Client: The target is bL21, a protein of the bacterial large ribosomal subunit. The site combines strands and loops with a short helix, and my binder is a nanobody.

Target sequence: MVYAIVRAGGRQEKVSVGDFVTLNRVPGGAGSTIELPALLLVDGDKVTSAAADLAKVTVTAEILQDLRGPKIVIQKFKNKTGYKKRQGHRQELTKVKITGIK

Starting nanobody: QVQLQQSGGGLVQAGGSLRLSCAASGRTDDLMIVGWFRQAPGKEREFVGGIRLRKGTTTYADSVRGRFTISRDDAKATVYLQMNSLKPEDTAVYYCATARYYYPSFEEKYFDIWGQGTQVTVSS

Co-folded model of the target and the binder:
Amino acid sequence: MVYAIVRAGGRQEKVSVGDFVTLNRVPGGAGSTIELPALLLVDGDKVTSAAADLAKVTVTAEILQDLRGPKIVIQKFKNKTGYKKRQGHRQELTKVKITGIK
Amino acid sequence: QVQLQQSGGGLVQAGGSLRLSCAASGRTDDLMIVGWFRQAPGKEREFVGGIRLRKGTTTYADSVRGRFTISRDDAKATVYLQMNSLKPEDTAVYYCATARYYYPSFEEKYFDIWGQGTQVTVSS
């Protein structure tokens, strides 16, 4: 079983070929191919972790679509009066499919 | 969170050399590519050259191949464009740009972080 740990924006994701990963907005549009930075590669018993070796590792993904995340409502309580303040926000996101790990 | 500060432009005679700098500040550890673009008056912005940071490979437009060289200083988070054998047709505003992923090519649309631009003028 081959998997990699990749840096996906400011976080790490464990990925295998065929996985879908949602990233912070990635420029390029649907159909574009990107490579994710690998932090670890595991191929059965073989583990690749040295930076020089990982620079040769290619984790490819295809951009499927840009998305907006769910509306996040921030509720605030003030002075125990039952007051609630709502603020809306949506993340700009991109869904990708992992197409290769080499 | 990342800003690019450019420097190094100016006026130079044909045949001369300049080195442009593109210094990154902020969170720079996940930047993957740097591209150089230029825009001459009345023309569309065009690709000059680029570097894949983790792999170290460079790519150049045909018009500058053999004359321009991209290098970097990781300690300073800075990428350089060494321009030799400059010609009047190299006159343009030069931009550096960066992205957090590798792409198959250095198309403008892939870069979301851009430097402010620097003027290079080559007199005949």
């Amino acid at each position: 079983m081959v998997y990699a740990i990749v840096r996906a924006g400011g976080r790490q994701e464990k990925v295998s070929v065929g996985d879908f990963v949602t990233l912070n907005r990635v420029p390029g549009g649907a159909g574009s191919t990107i490579e994710l930075p690998a932090l670890l590669l595991v191929d059965g018993d073989k583990v690749t972790s040295a930076a020089a070796d990982l620079a040769k590792v290619t984790v490819t993904a295809e951009i499927l679509q840009d998305l907006r995340g769910p509306k996040i409502v921030i509720q605030k309580f003030k002075n125990k009066t039952g007051y609630k303040k709502r603020q809306g926000h949506r993340q700009e996101l991109t869904k990708v499919k992992i197409t290769g790990i080499k | 969170q990342v800003q690019l500060q450019q420097s190094g432009g100016g006026l130079v005679q044909a045949g001369g050399s300049l080195r442009l700098s593109c210094a990154a500040s902020g969170r720079t550890d996940d930047l993957m590519i740097v591209g150089w673009f230029r825009q001459a008056p009345g023309k569309e912005r065009e690709f000059v050259g680029g570097i894949r940071l983790r792999k170290g490979t460079t790519t150049y437009a045909d018009s500058v191949r053999g004359r321009f060289t991209i290098s970097r200083d990781d300690a300073k988070a800075t990428v350089y464009l060494q321009m030799n054998s400059l010609k009047p047709e190299d006159t343009a505003v030069y931009y550096c740009a960066t992205a957090r992923y590798y792409y198959p090519s250095f198309e403008e649309k892939y870069f979301d972080i851009w430097g402010q631009g620097t003027q290079v003028t080559v007199s005949s």

Consultant: The structures are computed, so every effect on binding is a prediction, not a measurement. Numbering is sequential along each chain, without an antibody scheme. Replaced residues are always the binder's, and the residues they touch are the target's.

Client: In CDR3, Tyr101 rests against Leu23, Val26, Ile34 and Leu36, and Pro104 against Thr33. What does Tyr101Phe/Pro104Thr do?

Consultant: It is predicted to impair binding, and no reliable pose emerges. Losing the hydroxyl or proline's rigidity could be responsible. The starting design remains the running best, on which each variant is built.

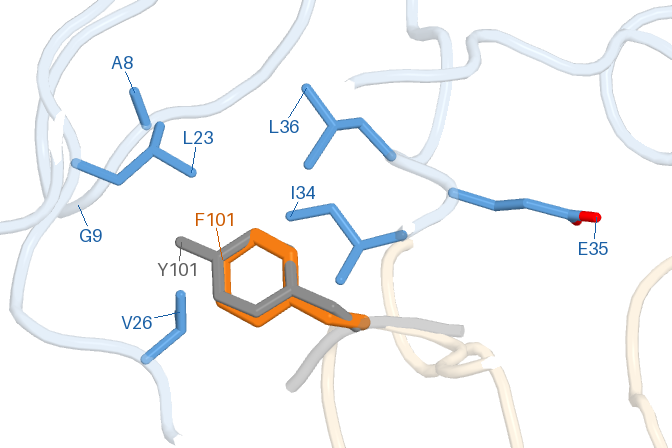
Tyr101Phe, with the old side chain gray, the new one orange, and target residues including Leu23, Val26, Ile34 and Leu36 blue. These views use one predicted model apiece and draw its polar contacts as dashes; only those that persist from model to model count as bonds in the text.

Client: What about Lys109Ser/Tyr110Phe? Lys109 grazes Pro27 and Gly28, while Tyr110 lies against Gly28.

Consultant: Predicted binding is essentially unchanged, so neither is kept. Phe110 shifts to Pro27. Binder Asp30 gains a salt bridge to target Arg7 while binder Lys55 loses one to Glu35, so gains and losses may cancel.

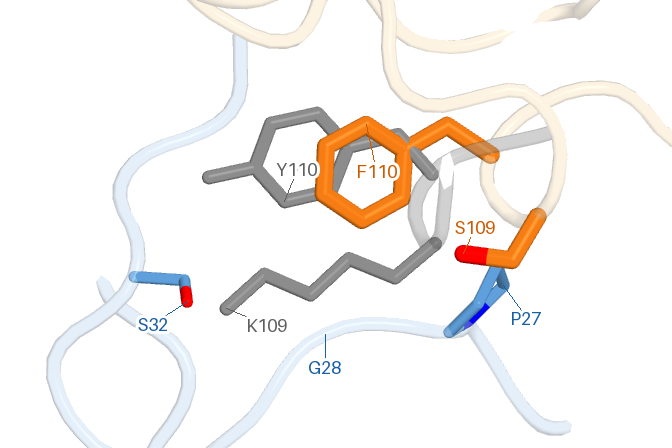
Lys109Ser/Tyr110Phe beside target Pro27, Gly28 and Ser32.

Client: And Arg54Lys/Tyr102Arg? Arg54, in CDR2, touches Pro37 and hydrogen-bonds to the Ala38 backbone. Tyr102 lies against Glu35, their backbones hydrogen-bonded.

Consultant: This is predicted to improve binding greatly and becomes the running best. Arg102 keeps the backbone bond, and both new residues form salt bridges with Glu35. Lys54 also reaches Ala55 and the Val57 backbone, while binder Asp30 pairs with Arg7. Better charge matching probably helps, though neither replacement can take sole credit.

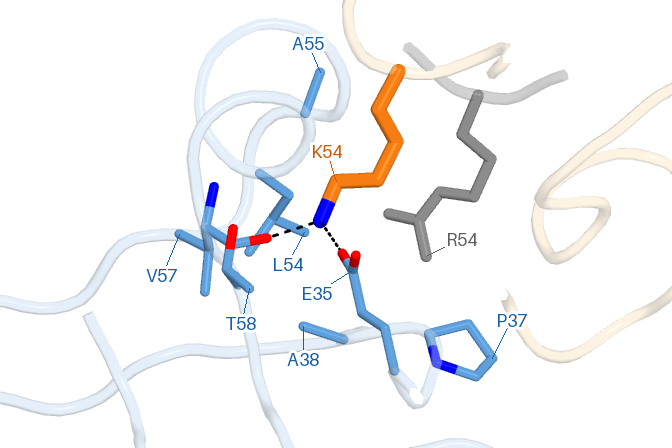
Arg54Lys among target Glu35, Pro37, Ala38, Ala55 and Val57.

Client: Tyr103 now contacts Pro27 and Ile34, and Tyr110 contacts Pro27. How does Tyr103Trp/Tyr110Arg fare?

Consultant: It is far less likely to bind, by the model, and cannot be placed with confidence. Tryptophan may be too bulky, or arginine a poor substitute for a ring against proline.

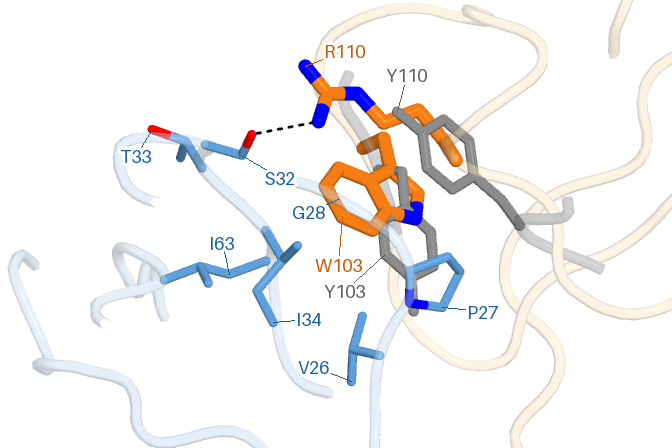
Tyr103Trp/Tyr110Arg near target Pro27, Gly28 and Ile34.

Client: What of Lys54His/Arg102Tyr, which replaces both residues salt-bridged to target Glu35?

Consultant: The pair is predicted to impair binding. His54 only brushes Glu35, and Tyr102 keeps the backbone bond without the charge. Binder Asp30 also loses Arg7, so the missing salt bridges are a likely cause.

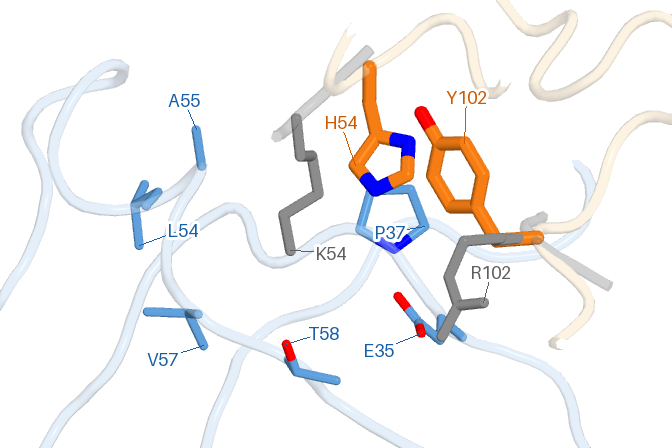
Lys54His/Arg102Tyr near target Glu35, Pro37 and Ala55.

Client: Take Lys54Tyr/Arg100Trp. Lys54 engages Glu35, Ala55 and Val57, whereas Arg100 hardly reaches Pro37.

Consultant: By the model, binding is much less likely, with no dependable pose. Two large rings may crowd the interface, and a salt-bridging charge is removed.

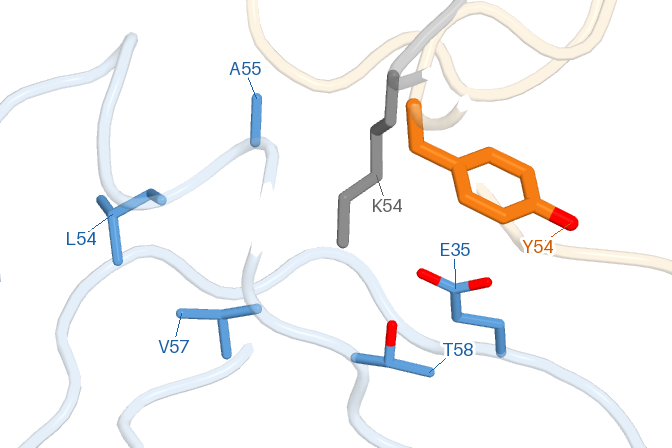
Lys54Tyr laid onto the earlier design's pose, near target Glu35, Ala55 and Val57.

Client: And Asp30Thr/Tyr101Phe? Asp30, in CDR1, pairs with Arg7 and touches Pro37. Tyr101 hydrogen-bonds to the Gly9 backbone amid Leu23, Val26, Leu36 and Pro37.

Consultant: These are predicted to impair binding severely, leaving the pose uncertain. Threonine lacks the charge and phenylalanine the hydroxyl, so either lost polar contact could matter.

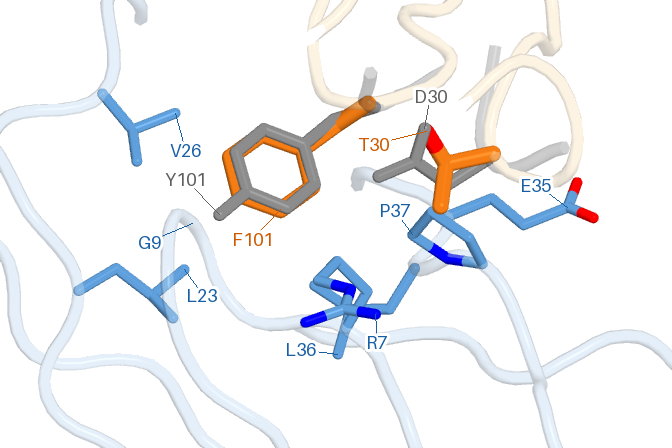
Asp30Thr/Tyr101Phe with target Arg7, Gly9, Leu23 and Pro37.

Client: Ile33 has no lasting target contact, and Arg100 only skims Pro37. What happens with Ile33Val/Arg100Leu?

Consultant: The variant is more likely to bind, by the model, and both replacements carry forward. Val33 makes no steady contact, and Leu100 just grazes Gly9 and Pro37. Binder Asp30 gains Leu39 and Tyr101 regains Ile34, so the loops may settle better.

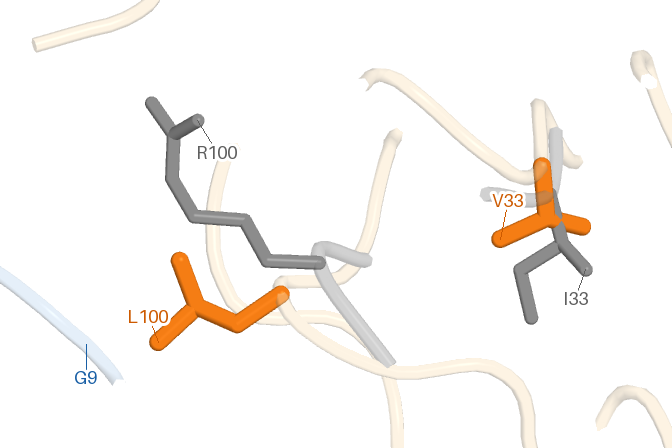
Ile33Val/Arg100Leu with target Gly9.

Client: How about Val34Thr/Lys54Arg? Val34 has no steady partner, while Lys54 still holds Glu35, Ala55 and Val57.

Consultant: This is predicted to improve binding, giving a new running best. Arg54 lies against Pro37 and Ala55 and bonds to the Ala38 backbone, and binder Lys55 gains a hydrogen bond to Thr58. With Arg102 serving target Glu35, a salt bridge from position 54 may be dispensable. Thr34 has no steady contact to explain any contribution.

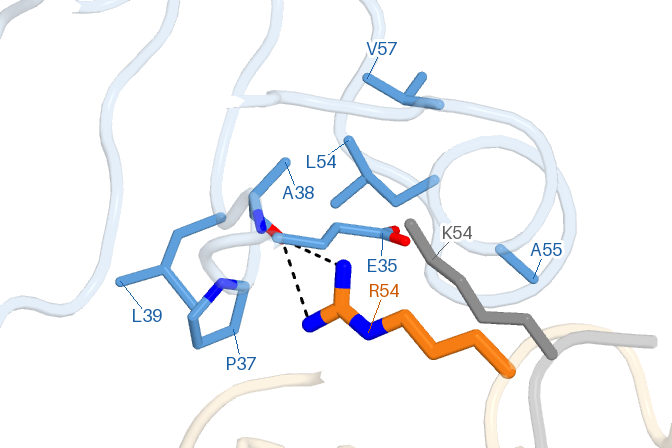
Lys54Arg among target Glu35, Pro37, Ala38 and Ala55.

Client: Neither Val33 nor Thr34 consistently touches the target. What does Val33Ile/Thr34Asn do?

Consultant: It makes binding far less likely, by the model, and gives no trustworthy pose. Contacts don't explain this; perhaps these residues support the binder's loops from within.

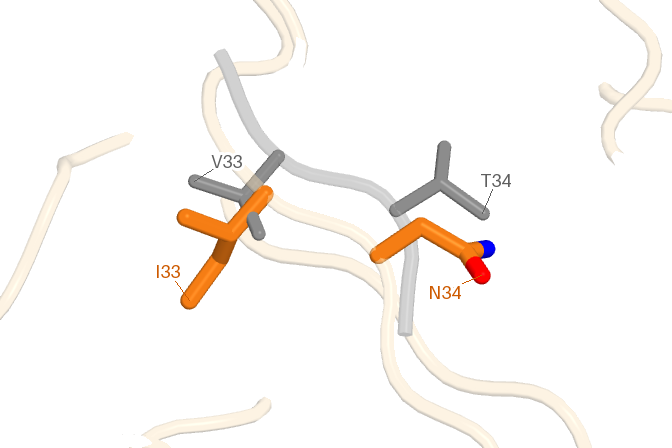
Val33Ile/Thr34Asn, with no target residue close enough to draw.

Client: Consider Arg27Trp/Asp30Trp. Binder Arg27 sits against the like-charged target Arg7, which Asp30 salt-bridges.

Consultant: The change is predicted to impair binding. Trp27 scarcely meets Arg7, while Trp30 leans on Arg7 and Pro37. That packing apparently cannot make up for the salt bridge, even with the repulsion gone.

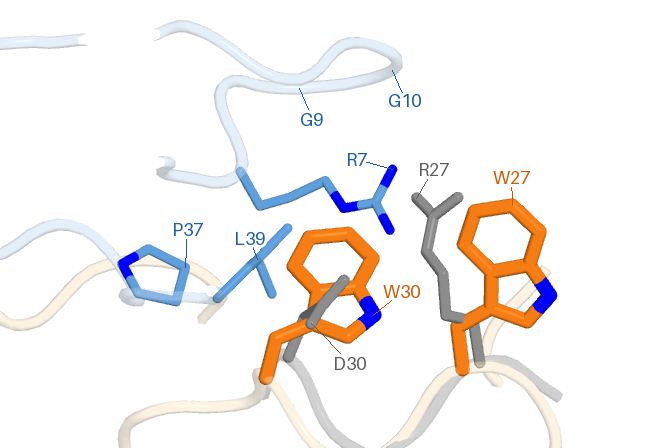
Arg27Trp/Asp30Trp near target Arg7, Pro37 and Leu39.

Client: And Arg27Gln/Arg54Leu? Arg27 adjoins Arg7, and Arg54 contacts Pro37, Ala55 and the Ala38 backbone.

Consultant: This one is much less likely to bind, by the model, and its placement is unresolved. Leucine's side chain cannot hydrogen-bond to Ala38, a plausible cost, though glutamine may contribute too.

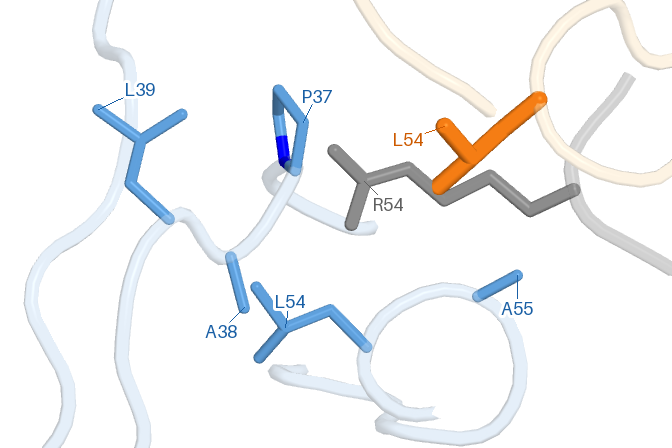
Arg54Leu beside target Pro37, Ala38 and Ala55.

Client: Met32 lies across Glu35, Leu36 and Pro37, and Tyr103 against Pro27 and Ile34. What about Met32Phe/Tyr103Ile?

Consultant: It is predicted to impair binding sharply, with no convincing pose. A rigid ring may not fit where flexible methionine does, and branched isoleucine may not replace tyrosine's flat face.

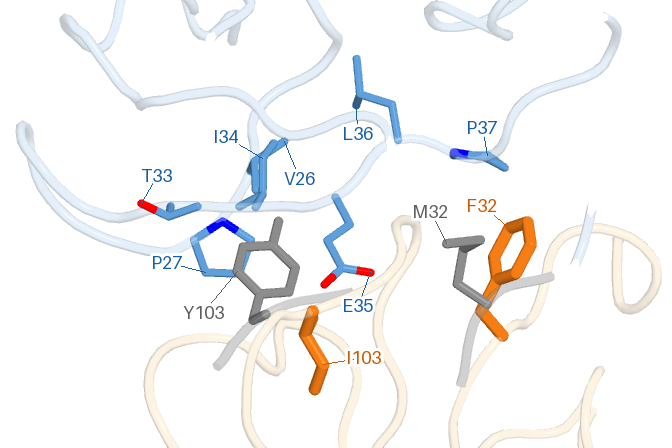
Met32Phe/Tyr103Ile with target Pro27, Ile34, Glu35, Leu36 and Pro37.

Client: What of Arg54Leu/Arg102Tyr? Arg54 has its Ala38 bond and contacts with Pro37 and Ala55; Arg102 holds Glu35 by backbone and charge.

Consultant: Binding becomes far less likely, by the model. Leu54 retains only Pro37. Tyr102 keeps the backbone bond and touches Glu35 and Pro37. Binder Lys55 trades Thr58 for a salt bridge with Glu35, seemingly too little to offset the arginines' lost polar contacts.

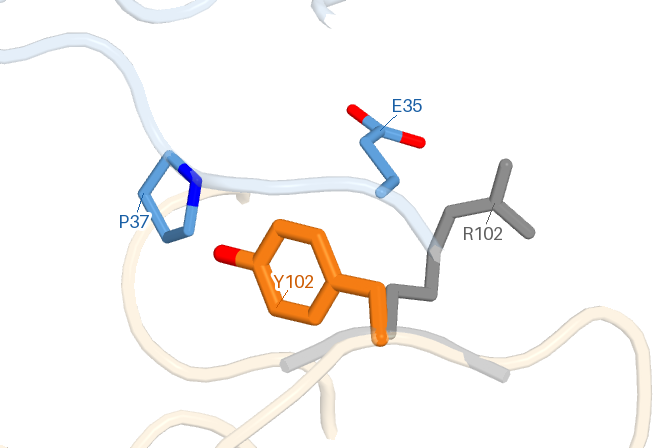
Arg102Tyr beside target Glu35 and Pro37.

Client: How does Arg27Pro/Glu107Arg fare? Arg27 still abuts Arg7, and Glu107 has no regular target contact.

Consultant: It is predicted to improve binding and becomes the running best. Neither new residue steadily touches the target, but binder Leu100 now settles against Arg7 and Pro37, and Asp30 regains Pro37. Removing repulsion while keeping Asp30's salt bridge is a plausible reason, although Arg107's share cannot be separated.

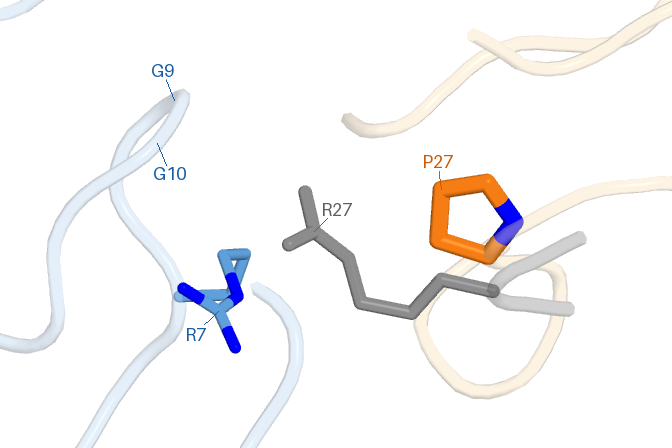
Arg27Pro near target Arg7, Gly9 and Gly10.

Client: And Tyr101Leu/Tyr103Phe? Besides their hydrophobic contacts, Tyr101 hydrogen-bonds to the Gly9 backbone and Tyr103 to that of Pro27.

Consultant: Together they are predicted to impair binding greatly, and no clear pose results. Both hydroxyls disappear, suggesting that hydrophobicity alone is not enough here.

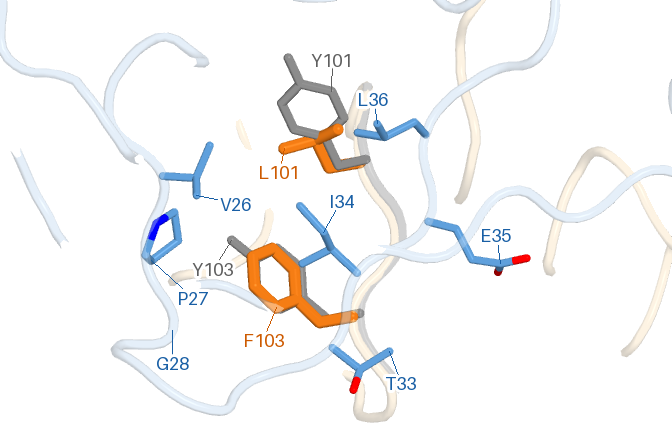
Tyr101Leu/Tyr103Phe with target Val26, Pro27, Ile34 and Leu36.

Client: Asp30 pairs with Arg7 and touches Pro37, while Tyr110 rests on Pro27. What does Asp30Arg/Tyr110His do?

Consultant: By the model, it is far less likely to bind, with no settled pose. Reversing the charge probably turns attraction to Arg7 into repulsion, and histidine may cover Pro27 less well.

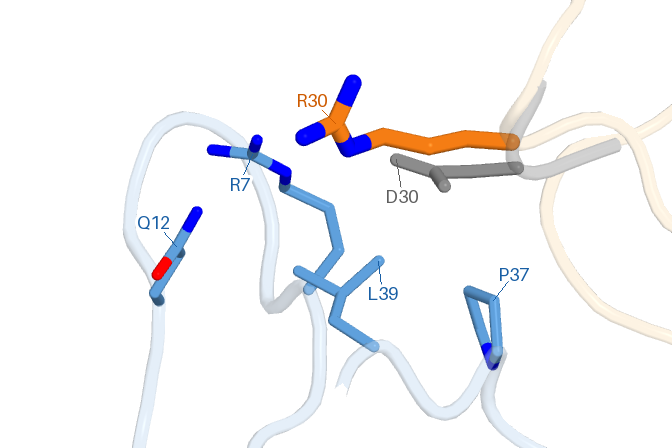
Asp30Arg near target Arg7, Gln12, Pro37 and Leu39.

Client: What about Leu100Asp/Tyr101Pro? Leu100 contacts Arg7, Gly9 and Pro37, and Tyr101 bonds to Gly9 while covering the hydrophobic patch around Leu36.

Consultant: The pair is predicted to impair binding heavily and lacks a reliable pose. Aspartate may be costly to bury, even near Arg7, while proline removes the aromatic ring and could distort CDR3.

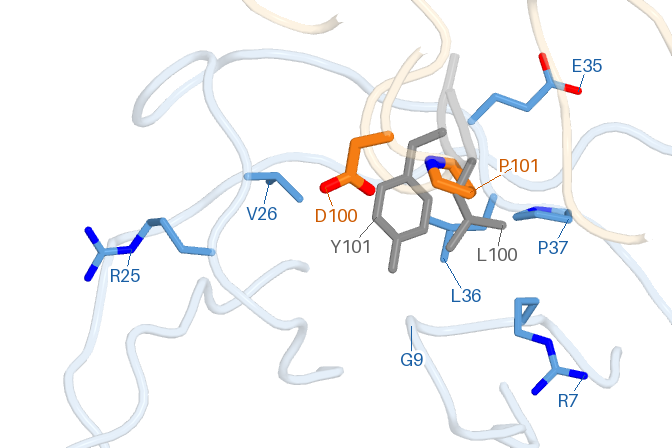
Leu100Asp/Tyr101Pro laid onto the earlier design's pose, near target Arg7, Gly9, Leu36 and Pro37.

Client: And Tyr103Arg/Pro104Ile? Tyr103 bonds to Pro27 and lies against it and Ile34; Pro104 only brushes Thr33.

Consultant: Binding is much less likely, by the model, and the arrangement is uncertain. A charge may suit that nonpolar surface poorly, and losing proline may loosen the loop.

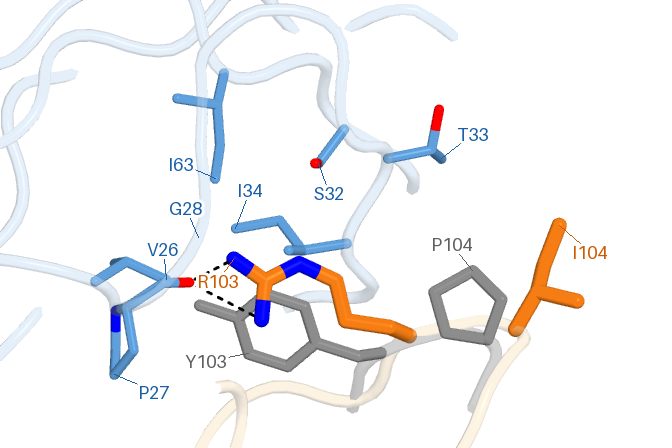
Tyr103Arg/Pro104Ile near target Pro27, Thr33 and Ile34.

Client: Which design is best overall?

Consultant: The one carrying Arg27Pro/Ile33Val/Val34Thr/Arg100Leu/Tyr102Arg/Glu107Arg, with position 54 back to arginine. By the model, it is far more likely to bind than the start, and its interface is confidently predicted.

Final sequence: QVQLQQSGGGLVQAGGSLRLSCAASGPTDDLMVTGWFRQAPGKEREFVGGIRLRKGTTTYADSVRGRFTISRDDAKATVYLQMNSLKPEDTAVYYCATALYRYPSFREKYFDIWGQGTQVTVSS

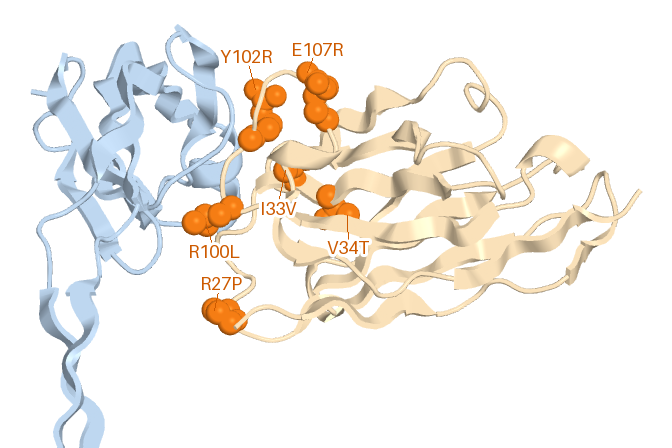
The whole final complex, with the target pale blue, the binder pale orange and side chains that differ from the start as orange spheres.

Client: So what does this target want from a binder?

Consultant: The predictions favor a hydrophobic center with matched charges around it, though paired replacements leave individual roles inferred. Tyrosines at binder positions 101 and 103 supply both rings and hydrogen bonds to the target backbone. The first covers Leu23, Val26, Ile34, Leu36 and Pro37, and the second Pro27 and Ile34. Binder Met32 and Leu100 add nonaromatic packing around Pro37, and Tyr110 covers Pro27, where phenylalanine also appears tolerated.

For polar contacts, they favor aspartate at binder position 30 facing target Arg7, and arginine at 102 facing Glu35, which binder Arg52 also pairs with. Position 54 suits a long, basic hydrogen-bond donor, with neighboring Lys55 reaching target Thr58.

They disfavor positive charge beside target Arg7, loss of the salt bridges from binder positions 30 and 102, leucine or rings at 54, and replacement of either central tyrosine. Binder positions 33 and 34 also need care despite lacking steady contacts: there, the predictions favor valine and threonine over isoleucine and asparagine.